The binder covered a face of 6,7-dimethyl-8-ribityllumazine synthase, a riboflavin biosynthesis enzyme, here from Micromonosporaceae. That face was built from two helices, the strands between them and nearby loops, and it mixed small hydrophobic side chains with polar and charged ones. The binder, an 87-residue miniprotein, met it with its own first two helices.

Target sequence: MAGFGDPHLGTVDAAGLKLGIVGSRWHADLVDHMVERAQAAAKACGVDDVIVARVAGSVELPIVAQALAKRCDAVVALGVVIRGETAHFNYVNDAVTAGLTRVSLDEQTPVAHGVLTVESLGQAKDRAGLEDSIEDKGWQATVAVLDAVIAIRDLGKS

Starting binder sequence: GNEEEIDELEFEIRYFKIVLEEIREAYEKGMPVAIIKAVFSLFIAFILNSNSPVYVIPKFDNPEAMIEYLEEIIEILKEEKEKAKKQ

Predicted complex (target, then binder):
């Protein structure tokens, strides 16, 4: 258990980078924790310059992620969408996926899609990085996005 | 269940189609390859539930190969969905 998901095994050296985190307020208990996990991952990677923003729902994530992308080296977007809580499950997920992908490309800034798109609250809890969750999406998304910045910088070195 | 598996496959198919269209448009507009590669790797890694994008994503020389890979994954997922419907 200690070796699986060990923060030190999954970190990168991202000292000096600036990270933006935007989390939705829908399902605040879970998303608050995912934001805390993203902040912990940033600290574990050596990032101390972090901006946190919150939005009402997942469909608002892309526009605020864009604002963060203009002033940060990387952005993590966090939220929870549970099938059955909205008649528009596929529509919301499509809008988030398209919006976050477009923002990342248009701003040429890595944006991590850390929105849990699940069938039940139980699945969301299993992935939110709670004690004994089987997955830590906020942490994973943060390490992945910081690694992407490093990869872009390495490719830019001729 | 089987219905849950089909729903998951449908979500993945929609997700990959959207990412493919964004990558294709960016390539047609002349977006730098390093950016396209980073976005491709980042968005594919999270849908596949991987902590290590390098292990999940084959090495690509150009965006055309990335597009072909996405097209192939979409077709594989469609086939898996049809299998799940037939049990």
């Amino acid at each position: 258990m200690a070796g699986f998901g060990d923060p030190h095994l999954g970190t990168v050296d991202a000292a000096g980078l600036k990270l933006g985190i935007v989390g939705s307020r829908w399902h605040a208990d879970l998303v608050d924790h995912m934001v805390e996990r993203a902040q912990a991952a940033a600290k574990a990677c050596g990032v101390d310059d972090v901006i946190v923003a919150r939005v009402a729902g997942s469909v608002e994530l892309p526009i605020v992620a864009q604002a963060l992308a203009k002033r940060c080296d990387a952005v993590v977007a966090l939220g929870v969408v549970i099938r059955g809580e909205t008649a528009h499950f596929n529509y919301v997920n499509d809008a988030v996926t398209a919006g976050l992908t477009r923002v990342s490309l248009d701003e040429q800034t890595p944006v991590a899609h850390g929105v849990l798109t699940v069938e039940s609250l139980g699945q969301a809890k299993d992935r939110a990085g709670l004690e004994d969750s089987i997955e830590d999406k906020g942490w994973q998304a943060t390490v992945a996005v910081l690694d992407a910045v490093i990869a872009i910088r390495d490719l830019g070195k001729s | 269940g089987n219905e849950e598996e089909i729903d998951e496959l449908e979500f993945e198919i929609r997700y990959f189609k959207i990412v493919l269209e964004e990558i294709r448009e960016a390539y047609e507009k002349g977006m730098p390859v390093a950016i396209i590669k980073a976005v491709f790797s980042l968005f594919i890694a999270f849908i596949l539930n991987s902590n290590s994008p390098v292990y999940v994503i084959p090495k690509f020389d150009n965006p055309e190969a990335m597009i072909e890979y996405l097209e192939e994954i979409i077709e594989i997922l469609k086939e898996e969905k049809e299998k799940a419907k037939k049990q």

All structures and binding effects described here were computed, and only experiments could confirm them. Each round mutated the running best, which at first was the starting design.

## Round 1: positions 18 and 42

Binding after mutating isoleucine 18 to glutamine and leucine 42 to valine was predicted to deteriorate sharply. Ile18, on the binder's first helix, had rested on the target's Asp94, Thr97 and Ala98, while Leu42, on the second, had lain against the target's Pro110, Ala144 and Val145. The variant could not be placed reliably on the target, so its contacts were unknown. Glutamine adds polarity and valine shortens the reach, and either could have spoiled the packing.

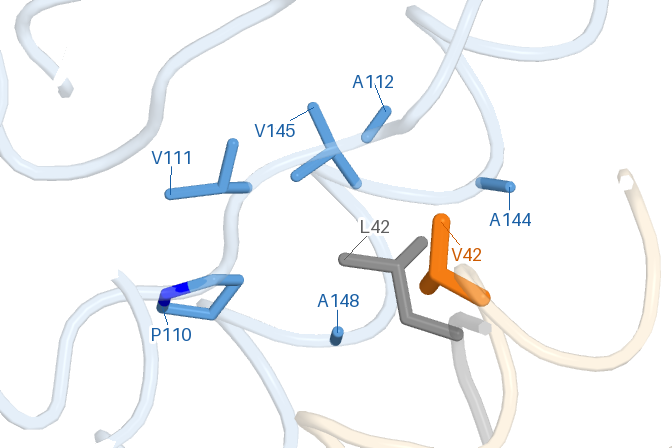
Leucine 42 to valine near Pro110, Ala144 and Val145, with the old side chain gray, the new one orange and target residues blue. Throughout, dashed lines are the polar contacts of just the one model drawn; only those that persist from model to model count as bonds in the text.

## Round 2: position 42

The predicted affinity of the leucine 42 to phenylalanine variant came out far behind the running best. Leucine's fit against the target's Pro110, Ala144 and Val145 gave way to no dependable complex. Phenylalanine is also hydrophobic, so the likely problem was the size or shape of its rigid ring.

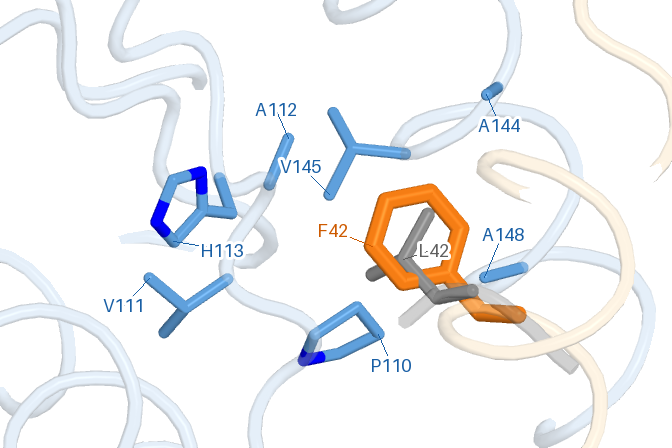
Leucine 42 to phenylalanine, with the target's Pro110, His113, Ala144 and Val145.

## Round 3: position 42

Leucine 42 to tryptophan was computed to worsen binding greatly, and again no convincing arrangement emerged. The target's proline, alanine and valine have little flexibility with which to make room, which suggested a recess suited to leucine and too tight for a double ring.

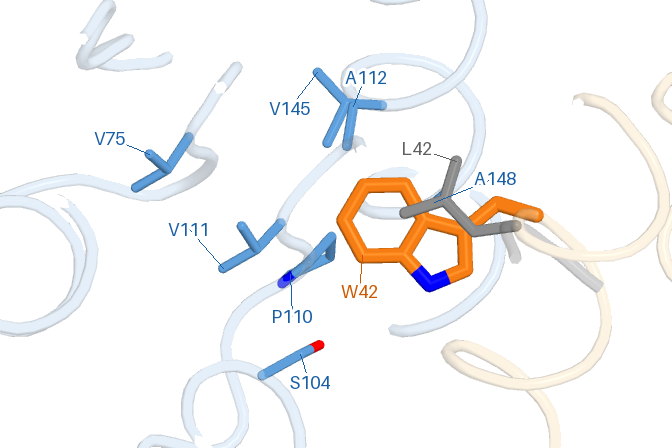
Leucine 42 to tryptophan, with the target's Pro110, Val111, Val145 and Ala148.

## Round 4: positions 14 and 22

The expectation for arginine 14 to phenylalanine with glutamate 22 to asparagine was much weaker binding. On the binder's first helix, Arg14 had touched the target's Asn90 and formed a salt bridge with Asp94. Glu22 had lain on the target's Thr101 and paired with Arg102. Neither replacement can form a salt bridge, a plausible reason why the variant's position became uncertain, but the two effects could not be separated.

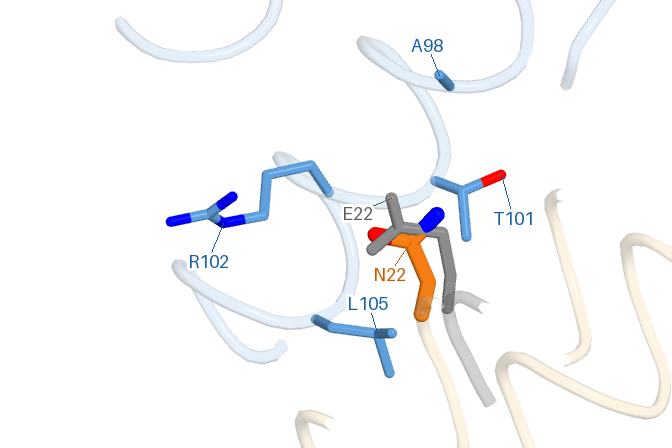
Glutamate 22 to asparagine, with the target's Thr101, Arg102 and Leu105.

## Round 5: position 4

Modelled binding improved after glutamate 4 was changed to glutamine. Near the start of the binder's first helix, Glu4 had hydrogen-bonded to the target's Gln123, whereas Gln4 only grazed the target's Glu119. Those contacts did not explain the gain, though removing a negative charge near Glu119 may have eased repulsion. Gln4 entered the running best.

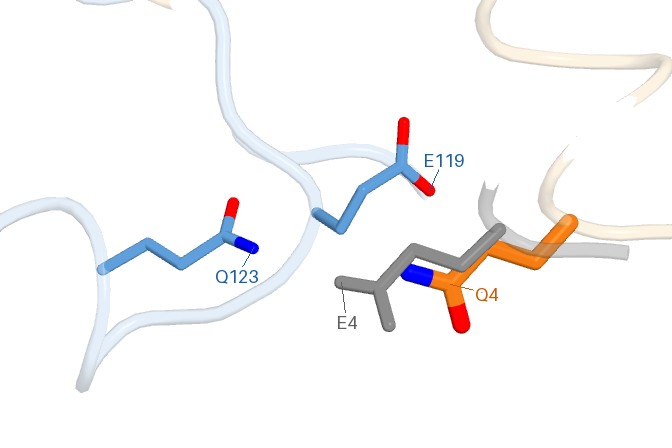
Glutamate 4 to glutamine, with the target's Glu119 and Gln123.

## Round 6: positions 25 and 42

With glutamate 25 to phenylalanine and leucine 42 to tyrosine, predicted affinity fell far below the running best. The binder's Glu25, late in the first helix, had formed a salt bridge with the target's Arg102, and Leu42 had been touching the target's Ala148 as well as its earlier partners. No trustworthy complex was obtained. The earlier aromatic mutations at position 42 made tyrosine a suspect, leaving the cost of losing Glu25 unknown.

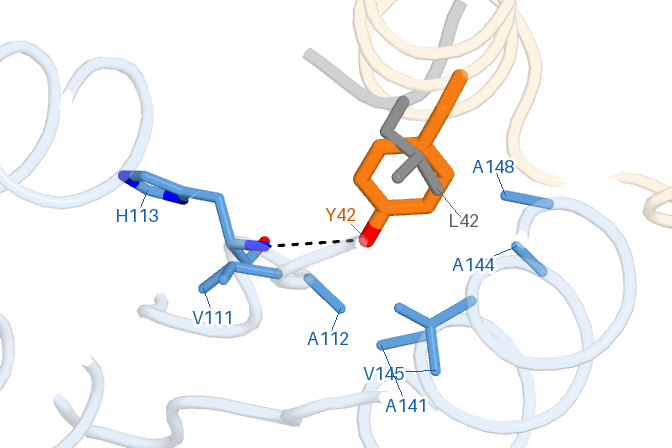
Leucine 42 to tyrosine, with the target's His113, Ala144, Val145 and Ala148.

## Round 7: positions 7 and 31

Aspartate 7 to arginine, together with methionine 31 to isoleucine, improved computed binding. Asp7, on the binder's first helix, had leaned on the target's Arg83 and made a backbone hydrogen bond to it. Arg7 lost that bond but stayed against Arg83 despite their like charges, and it formed a salt bridge with the target's Glu119. In the loop between the binder's helices, Met31 had covered the target's Leu105 and Gln108, which Ile31 only brushed. The binder's Lys29 also came near the target's similarly charged Arg102.

The new salt bridge was the most plausible benefit, although neither mutation was tested alone. Both were carried forward.

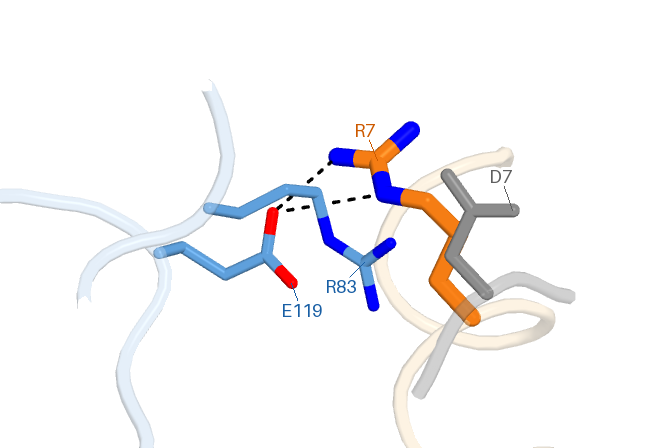
Aspartate 7 to arginine, with the target's Arg83 and Glu119.

## Round 8: positions 18 and 43

Isoleucine 18 to lysine with phenylalanine 43 to tryptophan was expected to weaken binding severely. The binder's Ile18 had sat on the target's Asp94, Thr97 and Ala98, and Phe43, on the second helix, on the target's Leu100, Thr101 and His113. The variant found no well-defined place on the target. Lysine might have paired with Asp94, but like glutamine it put a polar group where a hydrophobic one had fitted. Crowding by tryptophan was another possible cause.

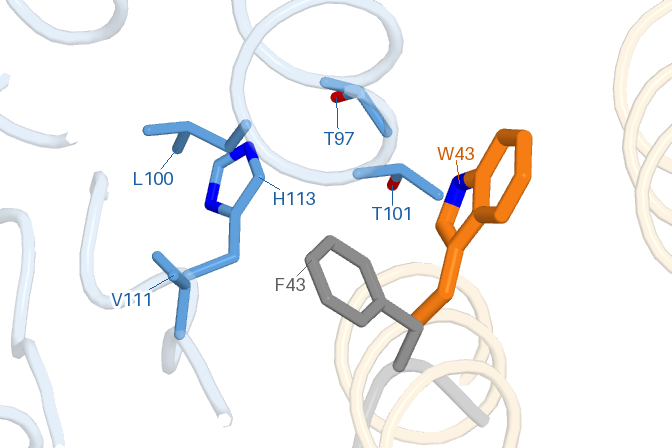
Phenylalanine 43 to tryptophan, with the target's Leu100, Thr101 and His113.

## Round 9: position 34

Predicted binding remained comparable after alanine 34 to proline. Both side chains touched the target's Leu155. Proline is often tolerated in the opening turn of a helix, which was where this binder residue sat. The running best kept alanine.

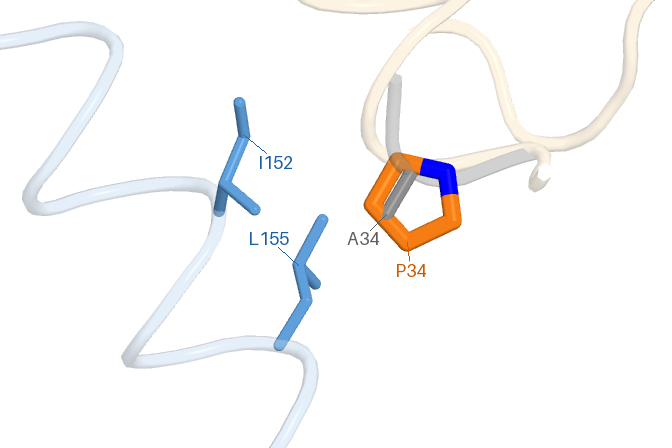
Alanine 34 to proline, with the target's Ile152 and Leu155.

## Round 10: positions 8 and 51

The variant with glutamate 8 to arginine and asparagine 51 to leucine came out about even in predicted affinity. Position 8, on the binder's first helix, made no persistent target contact with either charge. The loop residue Asn51 had skimmed the target's Arg127, which Leu51 did not, and the binder's Gln4 lost its contact with the target's Glu119. These peripheral contacts apparently mattered little, and neither mutation was kept.

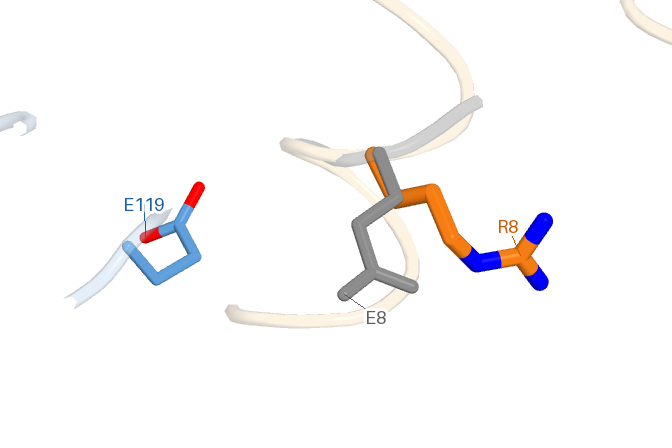
Glutamate 8 to arginine, with the target's Glu119.

## Round 11: positions 15 and 57

Tyrosine 15 to glutamine and isoleucine 57 to histidine together improved modelled binding. Tyr15, midway along the binder's first helix, had simply rested on the target's Thr97, whereas Gln15 hydrogen-bonded to both Thr97 and Asp94. Position 57, in a binder loop, had no lasting target contact before or after.

Elsewhere, the binder's Arg14 gained a hydrogen bond to the target's Asn90, Ala34 reached the target's Ile152, and Phe43 came away from the target's Leu100, Thr101 and His113. A flexible amide plausibly suited this polar patch better than a ring, but an indirect contribution from His57 could not be excluded. Both mutations joined the running best.

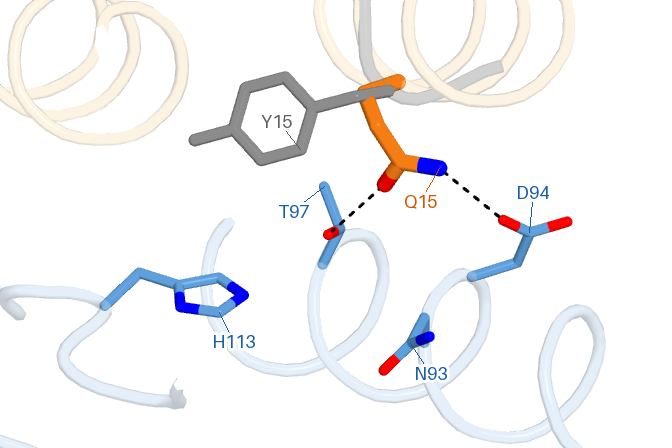
Tyrosine 15 to glutamine, with the target's Asn93, Asp94 and Thr97.

## Round 12: positions 17 and 41

Lysine 17 to glutamate with serine 41 to alanine was expected to leave binding essentially unchanged. These positions, on the binder's first and second helices, did not consistently reach the target in either form, which probably explained why even a charge reversal went unnoticed. Neither was adopted.

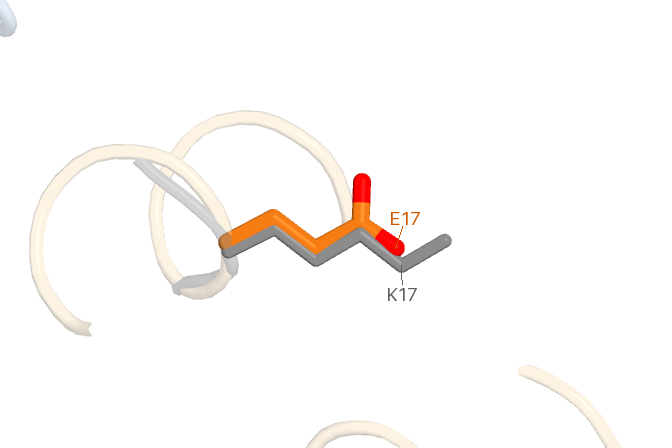
Lysine 17 to glutamate, with no target residue near enough to draw.

## Round 13: position 50

After serine 50 to asparagine, computed binding stayed much the same. Ser50, in the loop after the binder's second helix, had no regular partner on the target, while Asn50 hydrogen-bonded to the target's Thr117. An exposed hydrogen bond may do little more than replace one to water. Serine stayed.

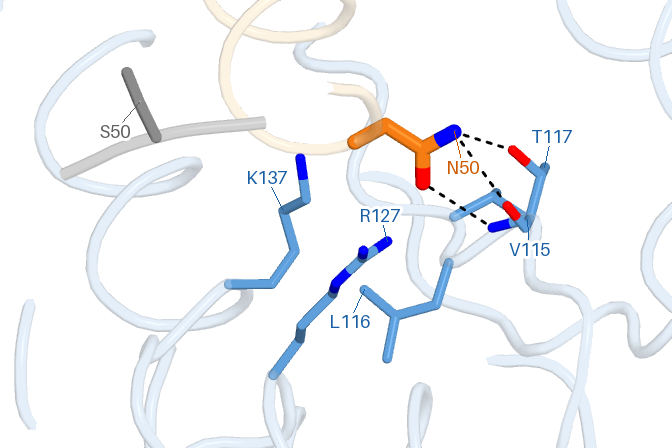
Serine 50 to asparagine, with the old binder laid onto the new pose and the target's Val115, Thr117 and Arg127 drawn.

## Round 14: position 35

The predicted affinity of the isoleucine 35 to threonine variant came out behind the running best. Ile35, early in the binder's second helix, had spanned the target's Leu105, Gln108 and Ile152. Thr35 no longer reached Ile152, and neither did the binder's Ala34. A new salt bridge from the binder's Lys29 to the target's Asp106 apparently did not compensate. Threonine was probably too small and polar to bridge this largely hydrophobic gap, and isoleucine was retained.

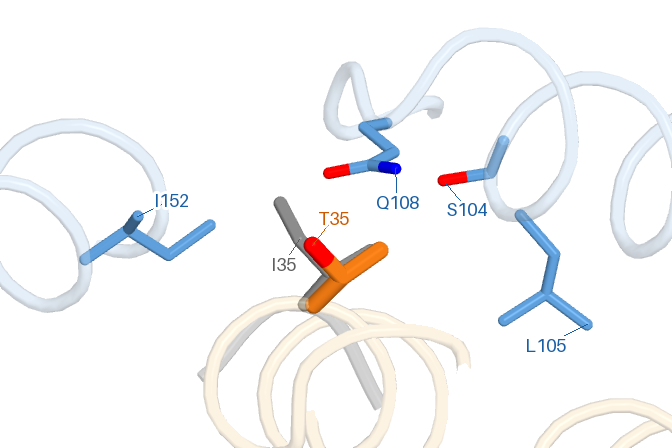
Isoleucine 35 to threonine, with the target's Leu105, Gln108 and Ile152.

## Round 15: positions 34 and 50

Modelled binding held when alanine 34 to proline was combined with serine 50 to asparagine. The binder's Pro34 touched the target's Ile152 and Leu155, just as alanine had. Asn50 made no stable target contact this time, suggesting that its earlier hydrogen bond was marginal. The running best was unchanged.

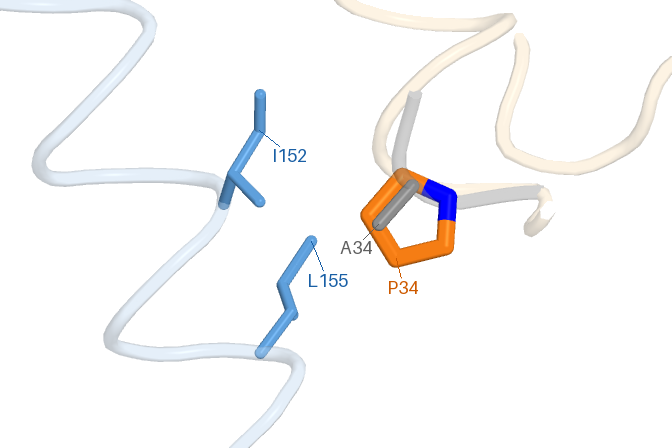
Alanine 34 to proline, with the target's Ile152 and Leu155.

## Round 16: positions 14 and 51

Arginine 14 to asparagine with asparagine 51 to threonine made little difference to expected binding. The binder's Arg14 had lain along the target's Asn90 and Asp94, hydrogen-bonding to the first and forming a salt bridge with the second, while Asn14 scarcely reached Asp94. The binder's Thr51 lost the faint contact Asn51 had made with the target's Gln140.

The contacts did not explain why so much could be given up. Arg14 appeared dispensable in this design, which pointed to phenylalanine itself or the loss of Glu22 in round 4, although Gln15 had been absent then. Neither mutation was carried forward.

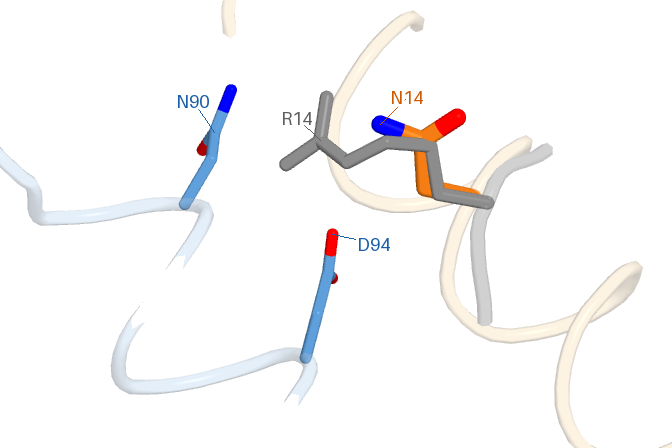
Arginine 14 to asparagine, with the target's Asn90 and Asp94.

## Round 17: position 41

Predicted binding remained comparable with serine 41 to alanine alone. Although next to the binder's sensitive Leu42, neither side chain engaged the target, consistent with neighbors in a helix pointing in different directions. Serine was kept.

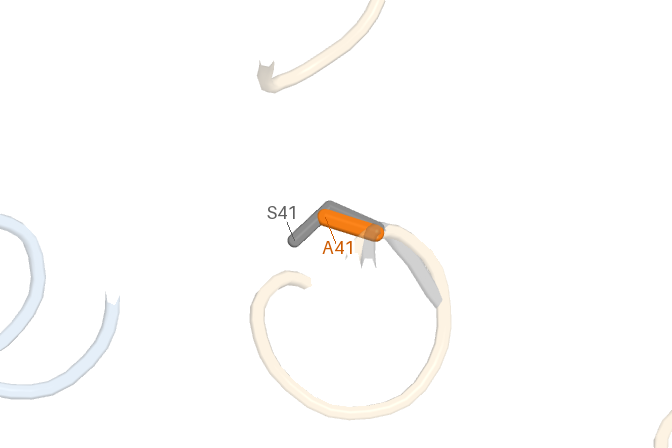
Serine 41 to alanine, with no target residue within drawing range.

## Round 18: position 5

The glutamate 5 to arginine variant came out roughly level with the running best in computed affinity. Neither residue, near the start of the binder's first helix, held a contact with the target, so the charge presumably faced solvent. The mutation was not adopted.

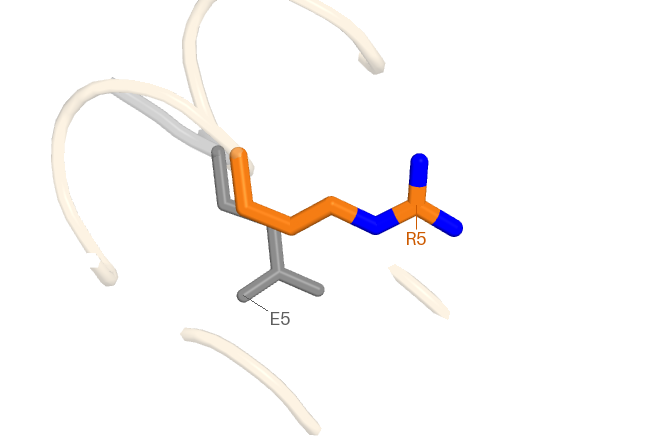
Glutamate 5 to arginine, with no target residue close enough to show.

## The resulting design

The best design overall came from round 11 and carried Gln4, Arg7, Gln15, Ile31 and His57. It was predicted to bind far better than the start, with a confidently modelled interface.

Final binder sequence: GNEQEIRELEFEIRQFKIVLEEIREAYEKGIPVAIIKAVFSLFIAFILNSNSPVYVHPKFDNPEAMIEYLEEIIEILKEEKEKAKKQ

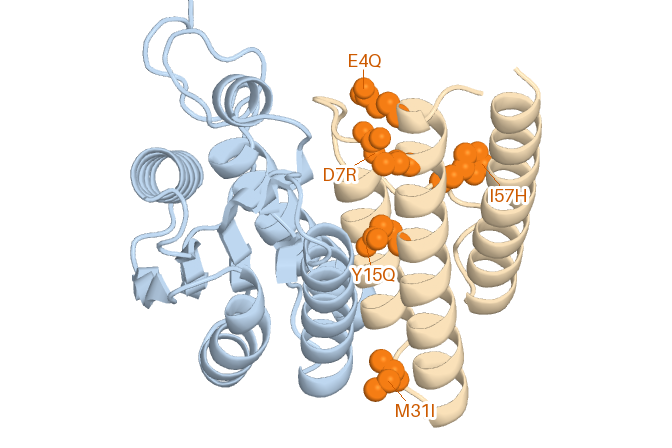
The whole final complex, with the target pale blue, the binder pale orange and side chains that differ from the start as orange spheres.

## What the predictions favored

On the binder's second helix, the predictions favored hydrophobic side chains of the right size. Leu42 suited the recess formed by the target's Pro110, Ala144, Val145 and Ala148, and Ile35 bridged the target's Leu105, Gln108 and Ile152. Aromatic rings at position 42 and threonine at 35 were the clearest things to avoid, while position 34 accepted alanine or proline.

Along the first helix, they favored designs that matched the target's polar groups: Arg7 at Glu119, Gln15 at Asp94 and Thr97, and neutral glutamine over glutamate at position 4. Of these, only the last was tested alone. The binder's Ile18 over the target's Thr97 and Ala98, and its Glu22 and Glu25 at the target's Arg102, looked prudent to preserve, though each was changed only alongside another mutation. The binder's Phe11, against the target's Asn93 and Thr117, and Phe46, against His113, also carried the interface but went untested. The mutations at binder positions 5, 8, 17, 41, 50 and 51 offered no predicted gain.